# Changes to a minibinder for a threonyl-tRNA synthetase editing domain protein

The target is a threonyl-tRNA synthetase editing domain-containing protein from Gammaproteobacteria.

Target sequence: MKLLVFHAKSFRFEPEKRSSELGPEAPPPGSSEITDALVAFVHCEPRDANRRDAVIKQAVKYFEWLSRKRELSKFLLHSFAHLDEERAPPEVALDLLGTLAEQLRGKGFEVLETPFGWSLSWTLATPGHPHAKTFKVL

Starting binder: GDEIEYRIEFTPNDKYTLKLTVEKGGKIIKEFARVEKELSPNVFRQFIELMDNPDISKEQFKKLIRRQ

Computed backbone of the complex, before any changes:
């Protein structure tokens, strides 16, 4: 699992087009913007299918550590299969993202998810300091 | 102050548009854009890495995007 995580002053998205049958026929109702949050671009890898519980546990620990380091308690999770040439099957990615969101919510974090299976436009505003962007391979 | 802020915009359609705006003290000081037929990991990574090189000139960036 590859994680590109930003300190977002703001992140706004709009569903443009349904890109997968795993996506809802209409974009789910709800918030299209989050502020003062950790915005994670999550690339699920083929090997994650064989280590599901371990990679989720590692990701939750990493997000908890980032939350403390940045003093941010809100997350947005976005499935973004463009951080490497190989990607997990979409069903695996959907399960991993959903479980990750649920476990983070269970720890008291506010978590927004972008709609899986939709191509999105988005705008990210982020500070220009070295720690505002992190990249992690799990 | 000398606070630098980035705004990254992504638009998916027939072509992928990536735009990076560099702001200082609330004023736009630089803008970079890339339009791609396919969004490869290398293209996206190179675009995001512009945030690590805020002094890159528009001319240097144009050379980078013409390398295809």

All structures and binding outcomes here are computed predictions, not measurements.

## I4T and F44W

The I4T/F44W variant is inferior by the score, so the starting design remains the parent. In the binder's first strand, Thr4 keeps isoleucine's backbone hydrogen bond and contact with target Gly128. In its first helix, Phe44 lies against the target's hydrophobic Leu4, Phe80 and Leu83. Tryptophan trades Leu4 for Trp122, suggesting that the larger ring fits differently.

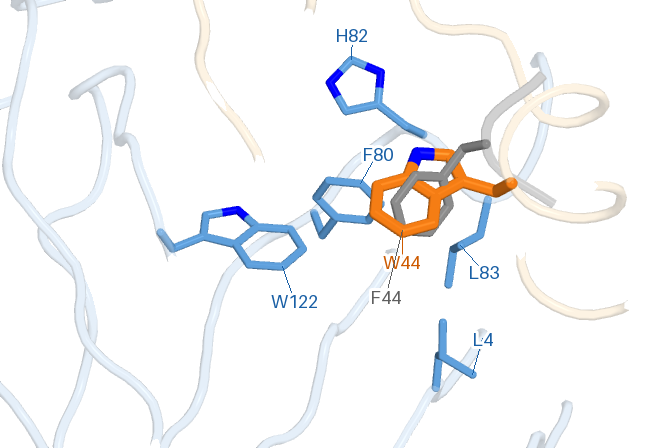
F44W beside target Leu4, Phe80, His82, Leu83 and Trp122, with the old side chain gray, the new one orange and target residues blue. These views use one predicted model apiece and draw its polar contacts as dashes; the text follows the consensus of the predictions, so the two can differ.

## I8L, E9V and F44Y

Combining I8L, E9V and F44Y is expected to hurt. Strand residue Leu8 retains target Trp122 and the backbone bond to Leu124, but loses isoleucine's packing against target Phe6 and Leu124. Val9 meets target Thr123 as glutamate did. Tyr44 keeps target Phe80 and exchanges Leu4 and Leu83 for His82, perhaps because its hydroxyl suits the greasy patch poorly.

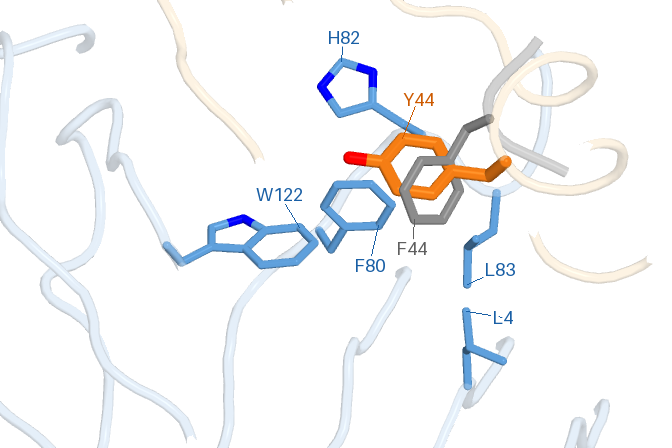
F44Y with target Leu4, Phe80, His82, Leu83 and Trp122.

## T11V, P12V and R45Y

With T11V, P12V and R45Y, the prediction is essentially level, and the parent stays. Position 11 only grazes target Ser121 either way. In the following loop, Val12 gains a backbone hydrogen bond to Ser121 but loses proline's packing against it and Ser119. Helix residue Tyr45 reaches target Phe135 and hydrogen-bonds to the backbone of Leu83, which arginine hardly met. Gains and losses may cancel.

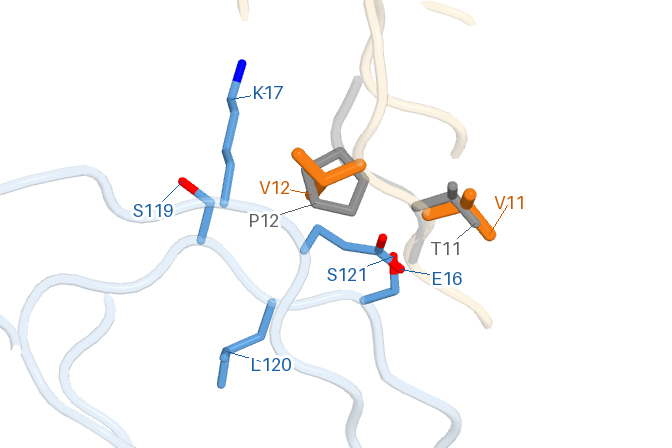
P12V and T11V near target Glu16, Lys17, Ser119, Leu120 and Ser121.

## R7N and P41S

R7N with P41S gives a predicted loss. Strand position 7 moves from target Thr123 to Ala125. Early in the binder's helix, Pro41 nestles against the target loop from His82 to Glu85, whereas serine meets only Leu83 and Asp84. Proline's rigid ring may fit this loop better.

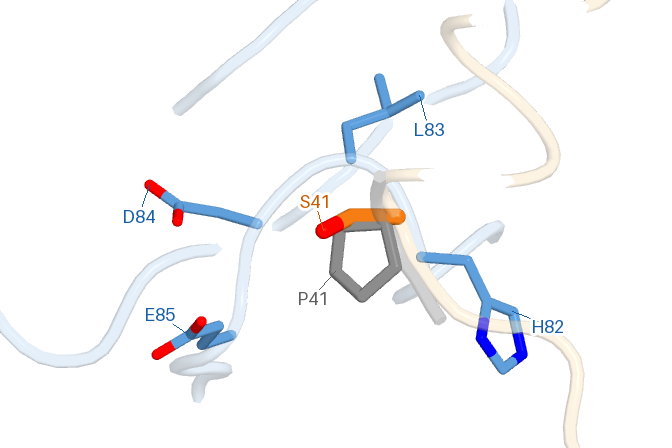
P41S against target His82, Leu83, Asp84 and Glu85.

## I4Q, I8D and R45F

The variant carrying I4Q, I8D and R45F comes out far behind in the prediction. The strand pairing slips: position 4 bonds to target Thr126 instead of Gly128, and position 8 to Trp122 instead of Leu124. Asp8 loses packing against target Phe6 and Leu124, and its short, charged side chain plausibly sits badly beside Trp122. Phe45 adds contact with target Leu83 and Phe135, and binder Met51 reaches Thr126, without rescuing the combination.

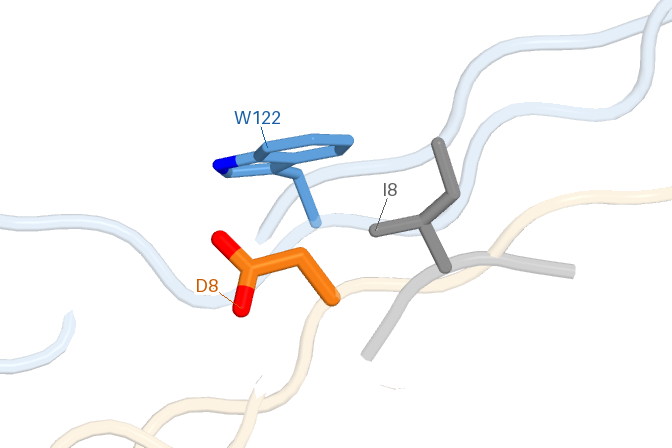
I8D beside target Trp122, with the old binder laid onto the new pose.

## L39T, F44E and R45I

A large predicted loss follows L39T, F44E and R45I. Loop residue Leu39 leans on target Phe80 and His82 and bonds to the latter through its backbone; threonine makes no lasting contact. Glu44 keeps only target Phe80, and Ile45 meets His82. Binder Ile8 and Pro41 also lose contacts. A carboxylate in the hydrophobic patch is probably costly, though no change is isolated.

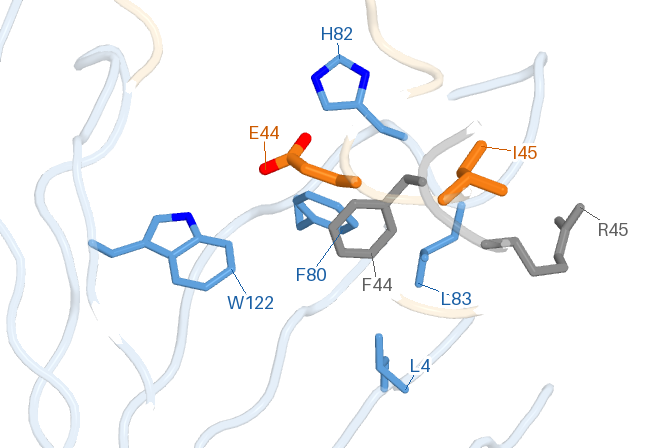
F44E and R45I with target Leu4, Phe80, His82, Leu83 and Trp122.

## I4S, T11A and L39E

Together, I4S, T11A and L39E are expected to hurt. Ser4 preserves the backbone bond to target Gly128 but no longer rests against it, while Ala11 still only skims target Ser121. Glu39 loses target Phe80 and the bond to His82, and binder Glu5 loses its salt bridge to target Lys9. Reduced nonpolar contact may contribute.

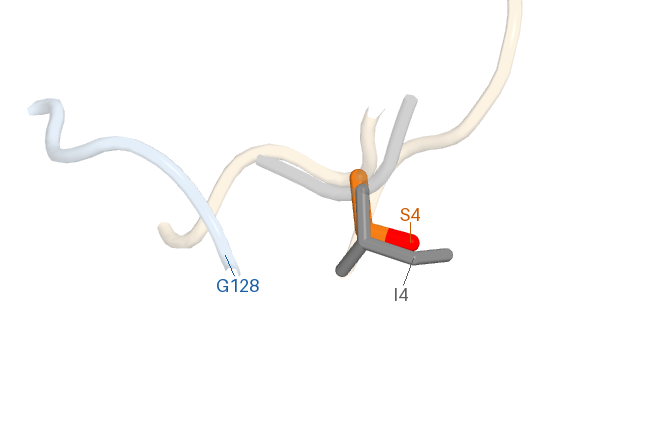
I4S next to target Gly128.

## Y6F and R45F

Y6F with R45F comes out ahead in the prediction and becomes the parent. Binder Phe6 keeps tyrosine's backbone bond to target Thr126 and its contacts with Thr126 and Gly128, so the hydroxyl seems dispensable. Phe45 lies against target Leu83 and Phe135, where arginine offered little. That added hydrophobic contact is a plausible source of the gain, although binder Ile8 loses target Phe6.

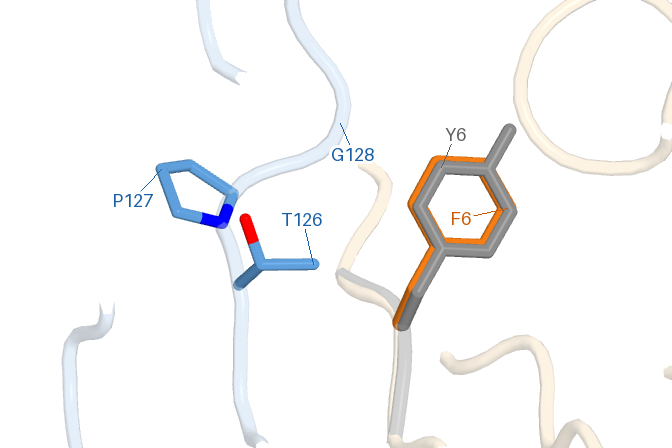
Y6F beside target Thr126, Pro127 and Gly128.

## F6W, I8M and I48F

By the score, the F6W/I8M/I48F variant is inferior. Binder Trp6 keeps its backbone bond but loses packing against target Thr126 and Gly128, and Met8 no longer nestles against target Leu124. Helix residue Phe48 extends from target Leu4 to Phe6 and Lys133, yet binder Leu39, Pro41 and Met51 each lose an interaction. The bulkier rings may unsettle the fit.

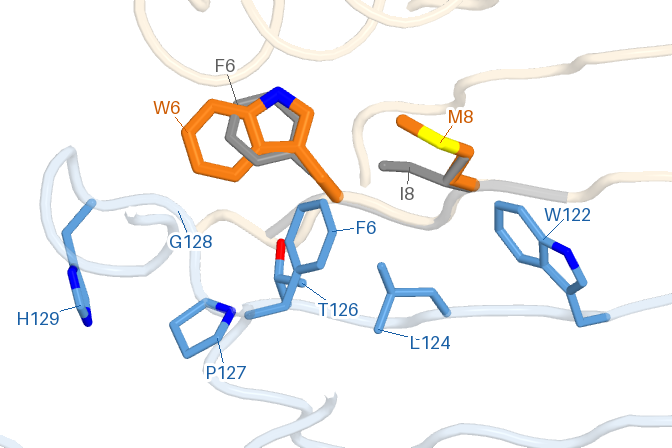
F6W and I8M with target Phe6, Trp122, Leu124, Thr126, Pro127, Gly128 and His129.

## D2N, R7K and P12A

D2N, R7K and P12A leave the prediction about unchanged and are not kept. Position 2 stays clear of the target, and Lys7 meets target Thr123 as arginine did. Ala12 only brushes proline's partners, target Glu16 and Ser119 to Ser121, and binder Ile4 loses its packing against Gly128. These contacts apparently matter little here.

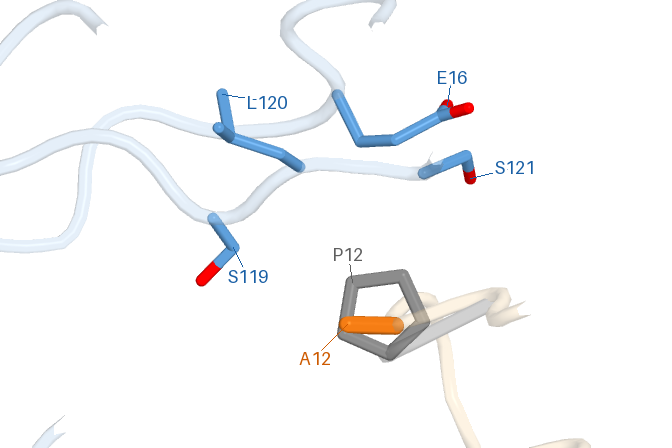
P12A near target Glu16, Ser119, Leu120 and Ser121.

## F6L, F10Y and F45V

The F6L/F10Y/F45V variant is far inferior by the score. Leu6 loses side-chain contact with target Thr126. Strand residue Tyr10 holds target Trp122 but gives up Phe80, and Val45 no longer reaches target Leu83 or Phe135. Thinning the packing along both strand and helix probably explains the drop.

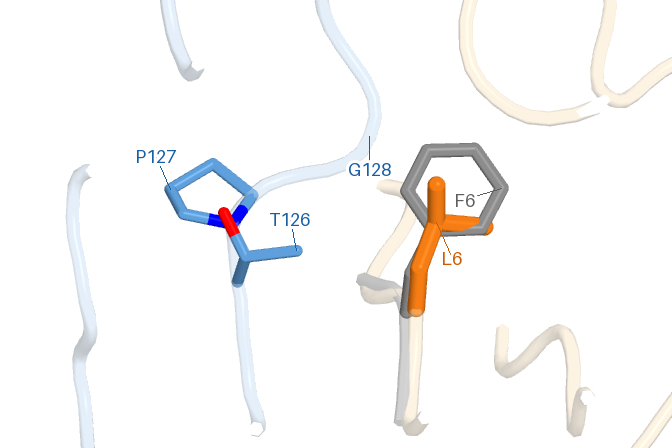
F6L beside target Thr126, Pro127 and Gly128.

## F6M, E9F and F10M

A predicted loss accompanies F6M, E9F and F10M. Met6 loses packing against target Thr126 and Gly128, and Met10 loses target Phe80, though both keep their backbone bonds. Phe9 meets target Thr123, as before. Binder Arg7 moves to target Ala125, and Phe44 gains target Phe41. Flexible methionines may replace flat rings poorly here.

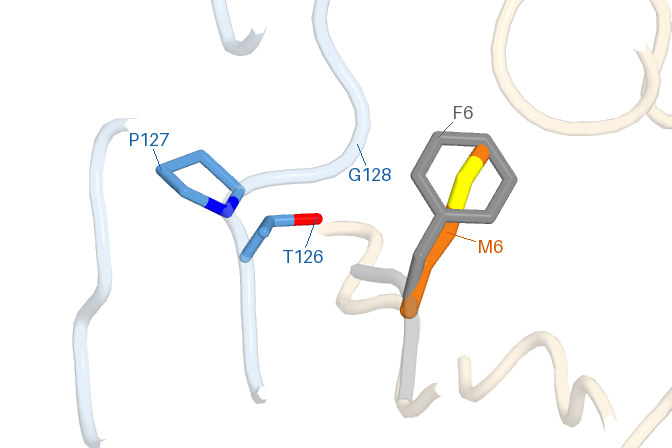
F6M with target Thr126, Pro127 and Gly128.

## E3D, I4F and I8R

The combination of E3D, I4F and I8R is superior by the score and becomes the parent. The pose shifts, sliding the binder's strand along the target's. Binder Asp2 now pairs with target Gly128, Phe4 with Thr126, and Arg8 with Trp122. Asp3, at a previously idle position, takes over the salt bridge to target Lys9 from Glu5. Phe4 covers Thr126 and Gly128, as binder Phe6 did before moving to Trp122.

The I4Q/I8D/R45F variant slipped similarly and fared much worse, so the shift alone seems insufficient. A ring at position 4 and arginine's long aliphatic stem beside Trp122 may suit this pairing better.

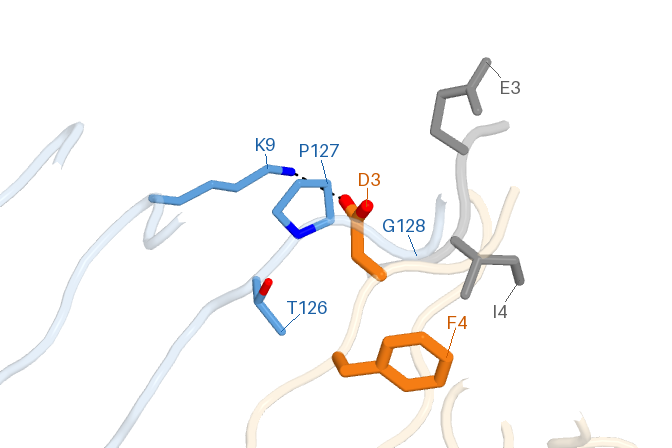
I4F and E3D with target Lys9, Thr126, Pro127 and Gly128, the old binder laid onto the new pose.

## D2Y, Y16I and R34L

D2Y, Y16I and R34L bring a predicted gain, making this variant the parent. Tyr2 keeps the backbone bond to target Gly128, while positions 16 and 34, in the binder's other strands, make no lasting target contact. Binder Arg8 gains a hydrogen bond to the backbone of target Leu120 and Met51 reaches Thr126, while binder Phe6 loses packing against Leu124. The changed residues' own contacts do not explain the gain.

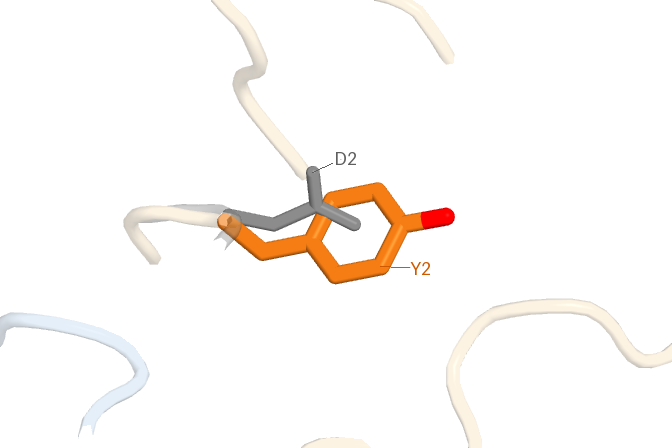
D2Y, with no target residue close enough to draw.

## E38Q, S40T and I48L

E38Q, S40T and I48L make little predicted difference, so the parent stays. In the binder's loop, Gln38 remains off the target and Thr40 just grazes target His82. Leu48 matches isoleucine's contacts with target Leu4, Phe6 and Lys133, suggesting that either shape fits. Binder Met51 loses target Thr126.

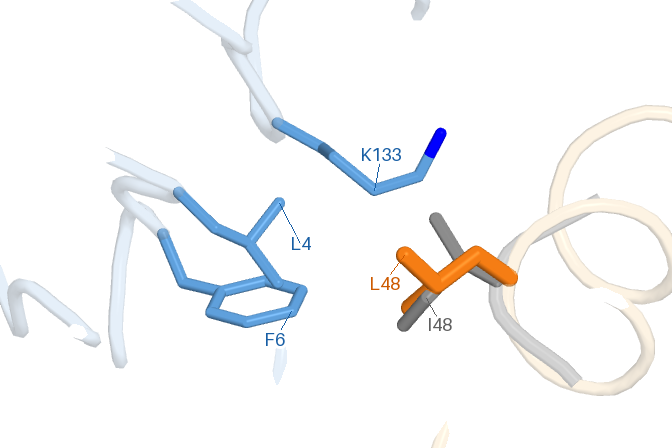
I48L against target Leu4, Phe6 and Lys133.

## R7K, E23F and K58S

The R7K/E23F/K58S variant is roughly even by the score and is not carried forward. Lys7 preserves the contact with target Thr123. Binder positions 23, in the second strand, and 58, in the second helix, lack lasting target contacts before and after.

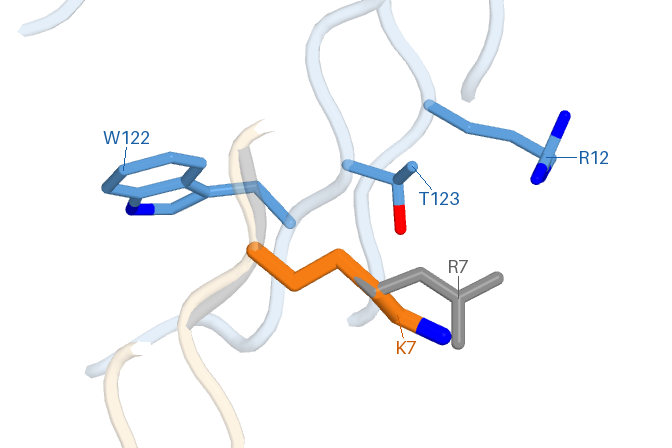
R7K near target Arg12, Trp122 and Thr123.

## What the predictions favor

The best design carries D2Y, E3D, I4F, Y6F, I8R, Y16I, R34L and R45F. It comes out far ahead of the start in the prediction, with a confidently modelled interface.

Final binder: GYDFEFRREFTPNDKITLKLTVEKGGKIIKEFALVEKELSPNVFFQFIELMDNPDISKEQFKKLIRRQ

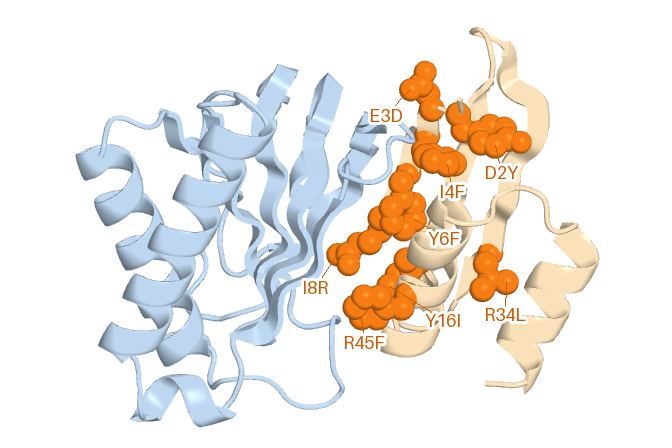
The final complex, with the target pale blue, the binder pale orange and side chains that differ from the start as orange spheres.

The predictions favor a strand whose positions 2, 4, 6 and 8 pair with target Gly128, Thr126, Leu124 and Trp122. In this arrangement, the favored design has phenylalanines at 4 and 6, an acid at 3 facing target Lys9, and arginine at 8 reaching the backbone of target Leu120. Binder Phe10 lies against target Glu16, Ser119 and Leu120.

Alongside, they favor hydrophobic loop and helix residues: Leu39 at target Phe80 and His82, Pro41 against the His82 to Glu85 loop, Phe44 among Leu4, Phe41, Phe80, Leu83 and Trp122, and Phe45 at Leu83 and Phe135. Isoleucine or leucine at 48 and Met51 cover target Phe6 and Lys133, with binder Asp52 forming a salt bridge to that lysine.

Since changes came in groups, the cautions are inferences. The predictions disfavor polar replacements at 4, 39 and 41, aspartate at 8, valine at 45, and tyrosine, tryptophan or glutamate at 44. In the original strand pairing, they also disfavor replacing phenylalanine at 6 or 10 with the alternatives tried.